Q: How can a small helical protein grip a surface where oily side chains lie among charged groups and backbone? That is the problem posed by a chitin-binding type-2 domain-containing protein from Owenia fusiformis.

Target: MMKYKIAIFAISCFMLCGVSAQYQNCTGREDGIYKQLSCTRYVECIDEVETISNCAQGEVFDIIDRRCEPSRKVSPPCGDKMNCTGLANDRYPYYDRNCTWYYTCRNEKMIGIAQECVPGAVFDYDRQACTYASDVCPPCGTGDGFVVNPCTTDSPQYKVKAKIDKMTPQNALPFGKTEN

Starting binder, 72 residues: MNAERLLFYFMLELQMFMPNVAYFARRPKDVGDDDDDDDDEEELKLMEEALQEDFEKIGSDFEKLLEAIKKQ

Co-folded model of the target and the binder:
């Protein structure tokens, strides 16, 4: 008899603990969006009740517009939209994805969708193609295989990274974070 | 670069090209009510130009592959 009371209490505690895992206290708050949990999940307060919502497939939450939008319309880290201002007509790696994705700039506009290299490959700016990481210079690859150009800081891919880094907002952080 | 390595990277190049062709081919150009957006028309023009350049590069790279095979 005593072991069943302990088991019932333990089960009840697990259920209550799961219910009490709030992300946002909605008591006394107006309806609206209060927190982003991930690129596809966010917290609303609706009639003072915490509500966790998901974006539709292919959409990510845009904190600026405070709504889900197609990934190509949302800036990193959640979206795929990249700034092509001042960039030549080329393809460029997503450095925040360890160069495993790339995008296309033409006439200073991002065209098409973000594209992923096959597993084990990274986008090599020098080749303008997905290339296995050993054959690509840092930062995208390891540079210990057959590389096109010497891995020096004067190489085109280092210069391109430096240019793109200047164009990226310095306060942008991985999803779900805002830091000073 | 030897012919085997050239063939391998040529195959990777095709894998990069094919999704762009599929995206361009599936756009709703002939749907009678998708013309709200002049930005889409300019993007499609720029994509067509990029696809043409990609196709020319693929052709050139295929010729390099054939030459490497002949030298073996």

A: The binder's first helix lays M16 against target Y102, F123, A129 and C130. Its second combines nonpolar contacts with acids that pair with target R72, R91, R106 and K109. All structures and binding outcomes here are computed, not measured. Each variant is compared with the reference, the best design so far, and edits always name binder residues.

Q: Suppose we introduce F8→Y/L12→V/E42→S. What happens to binding?

A: Predicted binding decreases. In helix 1, Y8 loses the contact F8 makes with target Y132, though V12 settles against target C130. In helix 2, S42 keeps only a hydrogen bond to target K109 in place of a salt bridge, and binder E49 loses its bridge to target R106. These losses may together explain the decline.

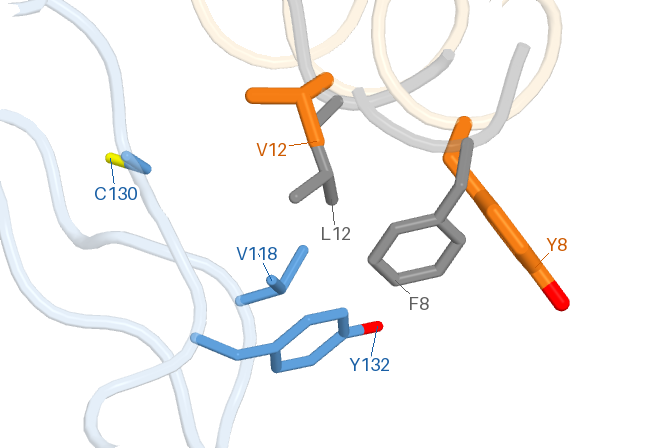
L12→V and F8→Y near target V118, C130 and Y132, with old side chains gray, new ones orange and target residues blue. In every panel, a dashed line is a polar contact in that particular model; the discussion ignores those that don't recur across predictions.

Q: Verdict on M16→F/P19→N?

A: Neutral in the prediction, so the reference stays. F16 keeps target C130 but trades Y102, F123 and A129 for E116 and C117, while N19 makes no lasting contact. Binder Y9 gains contacts with target Y132 and F146, which may offset what is lost.

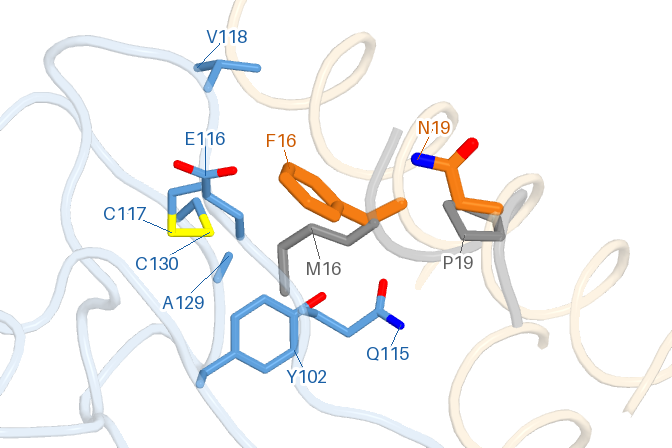
M16→F and P19→N with target Y102, Q115, E116, C117, V118, A129 and C130.

Q: Which direction does binding move with L12→A/M16→L/Y23→F?

A: Steeply downward in the model, with no reliable placement of the binder. The edits shrink a side chain near target V118, put a branched one against the patch around Y102, and remove a hydroxyl near I113. Without a dependable structure, the cause stays open.

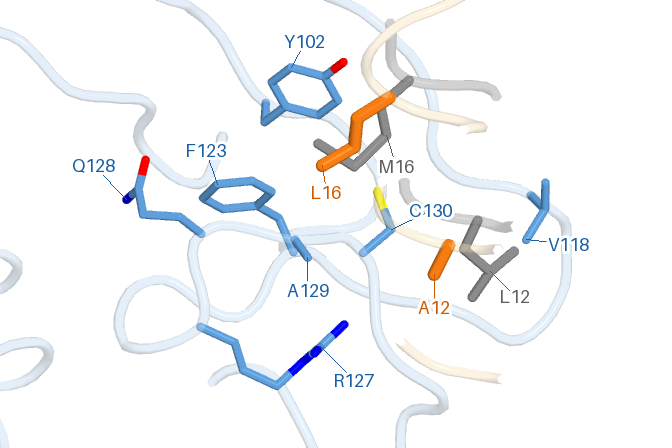
M16→L and L12→A beside target Y102, V118, F123 and R127 through C130.

Q: Could F8→I/N20→A/L46→Q give the binder a tighter hold on the target?

A: No, the predicted hold stays similar. I8 only grazes target Y132, and A20 gives up the hydrogen bond to target Q115. Q46 still lies against target R106 and I111, and adds hydrogen bonds to R106 and N107. A neutral amide apparently suits this partly polar spot, but the edits are not kept.

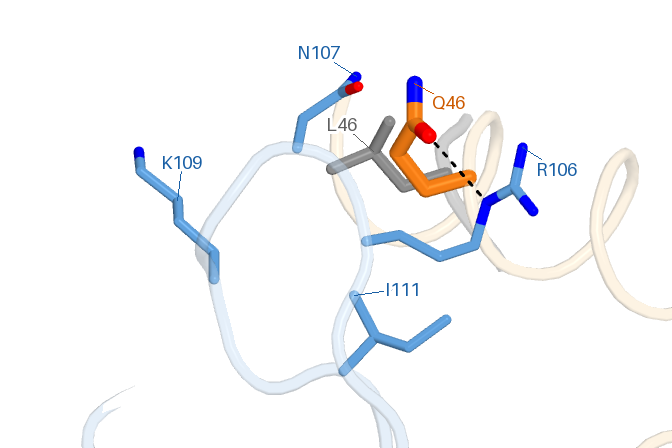
L46→Q among target R106, N107, K109 and I111.

Q: What happens to binding if we go with M16→W/L46→Y?

A: It is predicted to get much weaker, and no trustworthy complex emerges. Both edits put large rings where the reference already fits against the target, around F123 and I111 respectively. Crowding is plausible at either site.

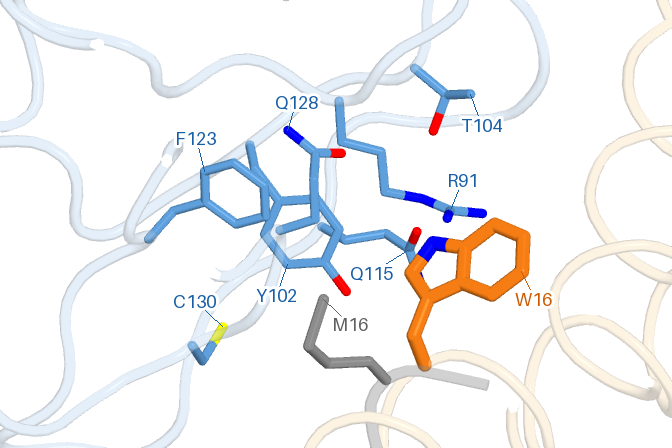
M16→W, laid onto the earlier design's pose, with target R91, Y102, T104, Q115, F123, Q128 and C130.

Q: Does R26→K/M47→E compromise binding relative to the reference?

A: No, it is a predicted improvement and becomes the reference. Position 26 has no steady target contact before or after. In helix 2, E47 keeps methionine's contacts with target I111 and G112 and adds a hydrogen bond to the G112 backbone, which binder E43 relinquishes. Glutamate offers both a short carbon stretch and an acceptor for a backbone NH, a likely advantage, although the edits are not tested separately.

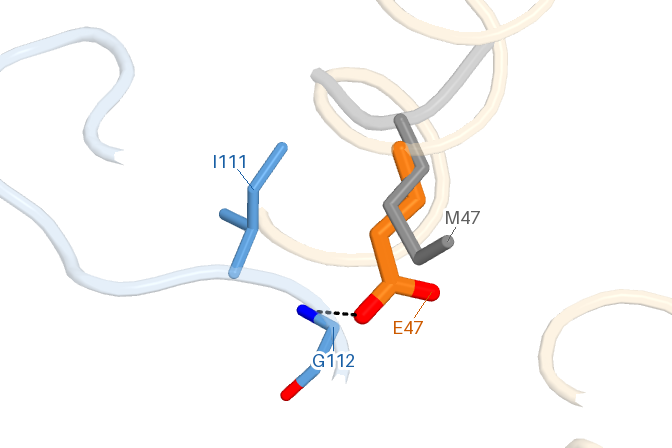
M47→E next to target I111 and G112.

Q: Say we introduce F8→V/E42→D/E49→P. What becomes of binding?

A: Computed binding decreases sharply, leaving the binder's position uncertain. The original residues touch target Y132, K109 and R106, respectively. Valine and aspartate have less reach, while proline removes a charge and may disrupt helix 2, since it cannot donate a backbone hydrogen bond.

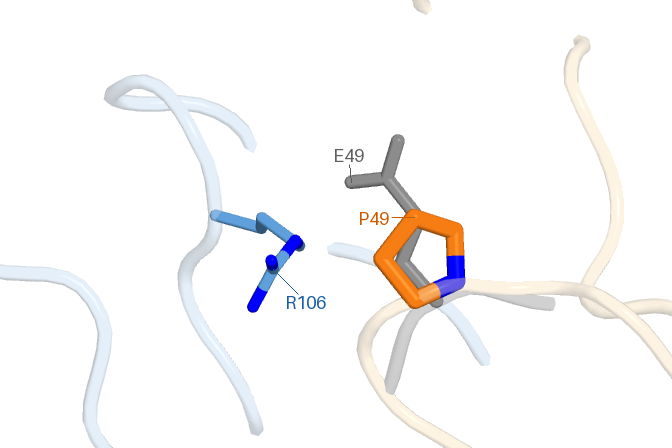
E49→P near target R106.

Q: And the verdict on M16→L/L46→Y/D54→A?

A: Strongly detrimental by prediction, with no convincing bound arrangement. Alanine cannot keep D54's salt bridge to target R91, and the other edits reshape the nonpolar contacts of both helices. M16→L and L46→Y have each appeared in an earlier collapse, but never alone.

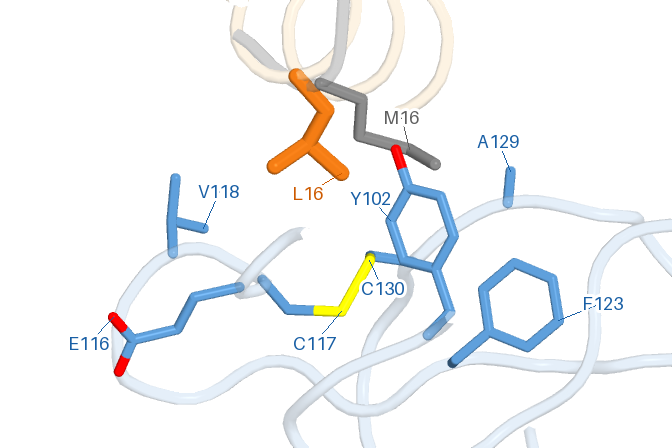
M16→L with target Y102, E116, C117, V118, F123, A129 and C130.

Q: Which way does binding move with L12→V/N20→R/Y23→I?

A: Downward, according to the model. R20 loses asparagine's hydrogen bond to target Q115 and brings positive charge near target R91, which probably repels it. V12 rests on target V118, while I23 keeps target I113 but loses G112. Binder M16 also shifts off target Y102, F123 and A129 toward Q115 through C117.

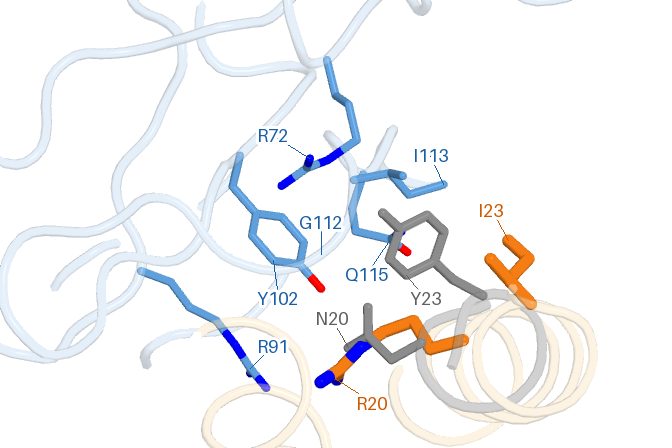
N20→R and Y23→I with target R72, R91, Y102, G112, I113 and Q115.

Q: Could L12→F/P19→K/R27→K tighten the hold?

A: Yes, a tighter hold is predicted, and this is the new reference. Where L12 only brushes the target, F12 rests against its V118, C130, T131 and Y132, suggesting that the ring fills spare room. K19 adds a hydrogen bond to the target's E116 backbone, and loop position 27 stays out of contact. The gain comes despite binder E49 losing its salt bridge to target R106.

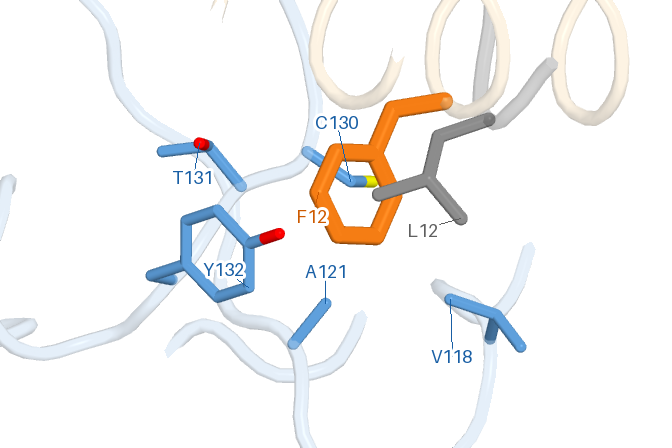
L12→F with target V118, A121, C130, T131 and Y132.

Q: What happens if we go with M16→N/N20→F/L46→E?

A: Modelled binding gets far weaker, and no pose is dependable. N16 offers a short polar group to a largely nonpolar patch, a likely mismatch. F20 cannot make the hydrogen bonds that N20 now forms with target Y102 and Q115, and E46 brings charge beside target I111.

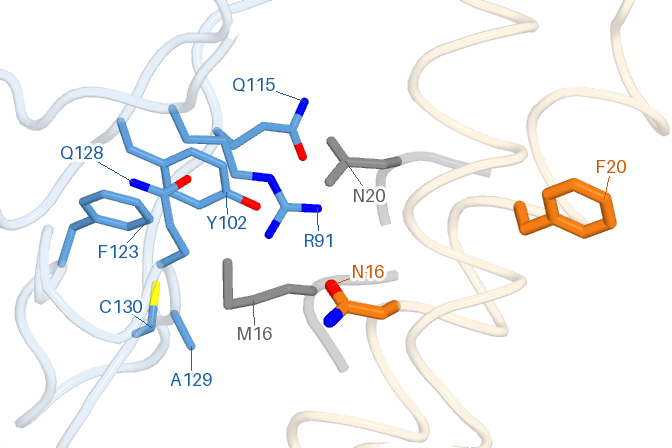
M16→N and N20→F with target R91, Y102, Q115, F123, Q128, A129 and C130.

Q: Does K19→G/N20→F/L46→D compromise binding?

A: Yes, severely in the prediction, which finds no credible docking. Glycine removes the side chain that reaches target E116 and tends to loosen a helix, while F20 again lacks hydrogen-bonding groups. Aspartate may be too short and polar to cover target I111 as leucine does, even with positive R106 nearby.

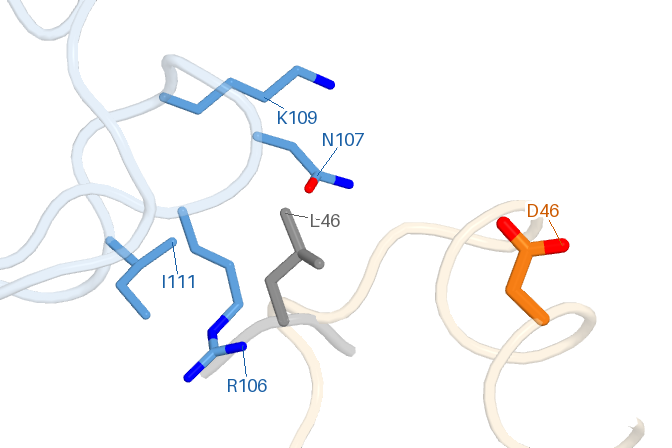
L46→D, laid onto the earlier design's pose, among target R106, N107, K109 and I111.

Q: Suppose we introduce Q15→N/N20→F/F24→Y. How does binding respond?

A: Predicted binding increases, and all three edits enter the reference. N15 sits more closely against target V118 than Q15 does. F20 exchanges the hydrogen bonds for light contact with target R91, I111, G112 and Q115, and position 24 stays off the interface. These contacts don't readily explain the gain, but N20→F evidently need not cause a collapse.

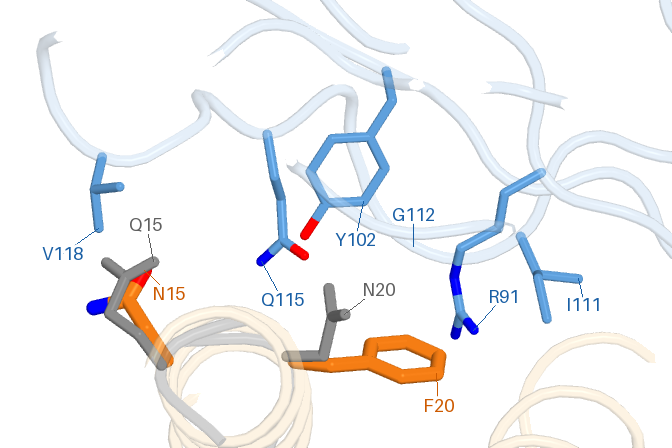
N20→F and Q15→N with target R91, Y102, I111, G112, Q115 and V118.

Q: Verdict on Y23→F/D39→E/E47→R?

A: Heavily detrimental, as computed. F23 preserves the contacts with target G112 and I113, but E39 loses aspartate's salt bridge to target K109. R47 keeps target I111 while losing the hydrogen bond to G112, and binder Y9 loses its own to the target's Y132 backbone. Swapping an acid for a base against this positive stretch of target is a plausible cause.

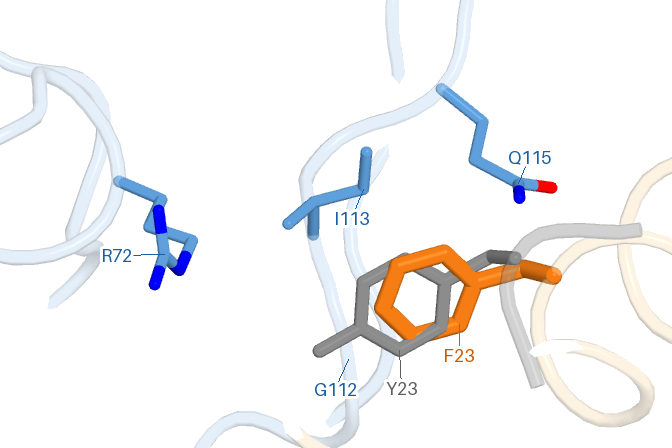
Y23→F beside target R72, G112, I113 and Q115.

Q: Which direction does binding take with F8→D/Y23→R/E53→P?

A: Far downward in the prediction, without a settled binding position. D8 replaces a ring that only skims target Y132, and R23 puts charge where tyrosine covers target G112 and I113. P53 removes a salt bridge to target R106 and may kink helix 2. Any of these could contribute.

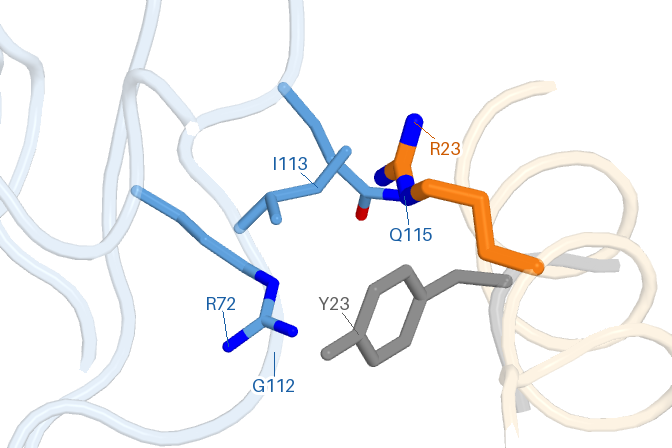
Y23→R, laid onto the earlier design's pose, with target R72, G112, I113 and Q115.

Q: Which design is best overall?

A: The one combining R26→K/M47→E, L12→F/P19→K/R27→K and Q15→N/N20→F/F24→Y. It is predicted to bind far better than the start, with a confidently modelled interface.

Final binder: MNAERLLFYFMFELNMFMKFVAYYAKKPKDVGDDDDDDDDEEELKLEEEALQEDFEKIGSDFEKLLEAIKKQ

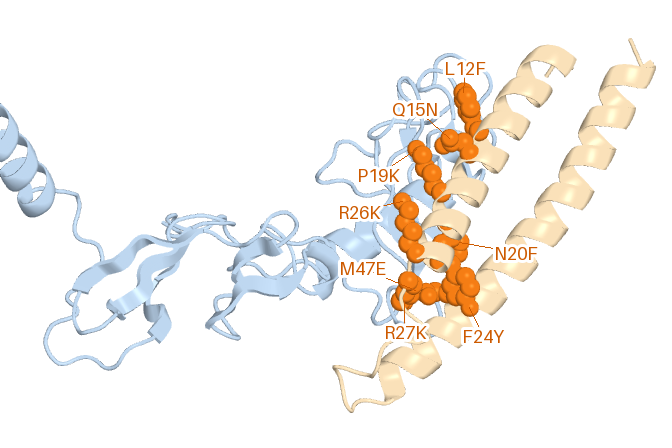
The whole final complex, with the target pale blue, the binder pale orange and side chains that differ from the start as orange spheres.

Q: What does this target want from a binder?

A: Along helix 1, the predictions favor an aromatic ring at 12 against target V118 and Y132, flexible methionine at 16 against Y102, F123, A129 and C130, and tyrosine at 23 over G112 and I113. Around these, binder N15 touches target V118, binder K19 bonds to the target's E116 backbone, and binder R5 and Y9 engage target D135.

Along helix 2, they favor leucine at 46 against target I111, with glutamine apparently tolerated, and glutamate at 47 for the target's G112 backbone. Acids at binder 39 and 42 meet target K109, while those at 53 and 54 meet R106 and R91.

They disfavor arginine at 20, 23 or 47, proline within helix 2, small residues at 12, and tyrosine or acids at 46. At 16, phenylalanine appears tolerated, whereas leucine, tryptophan and asparagine occur only in variants with large predicted losses. Since every variant combines edits, each preference remains an inference.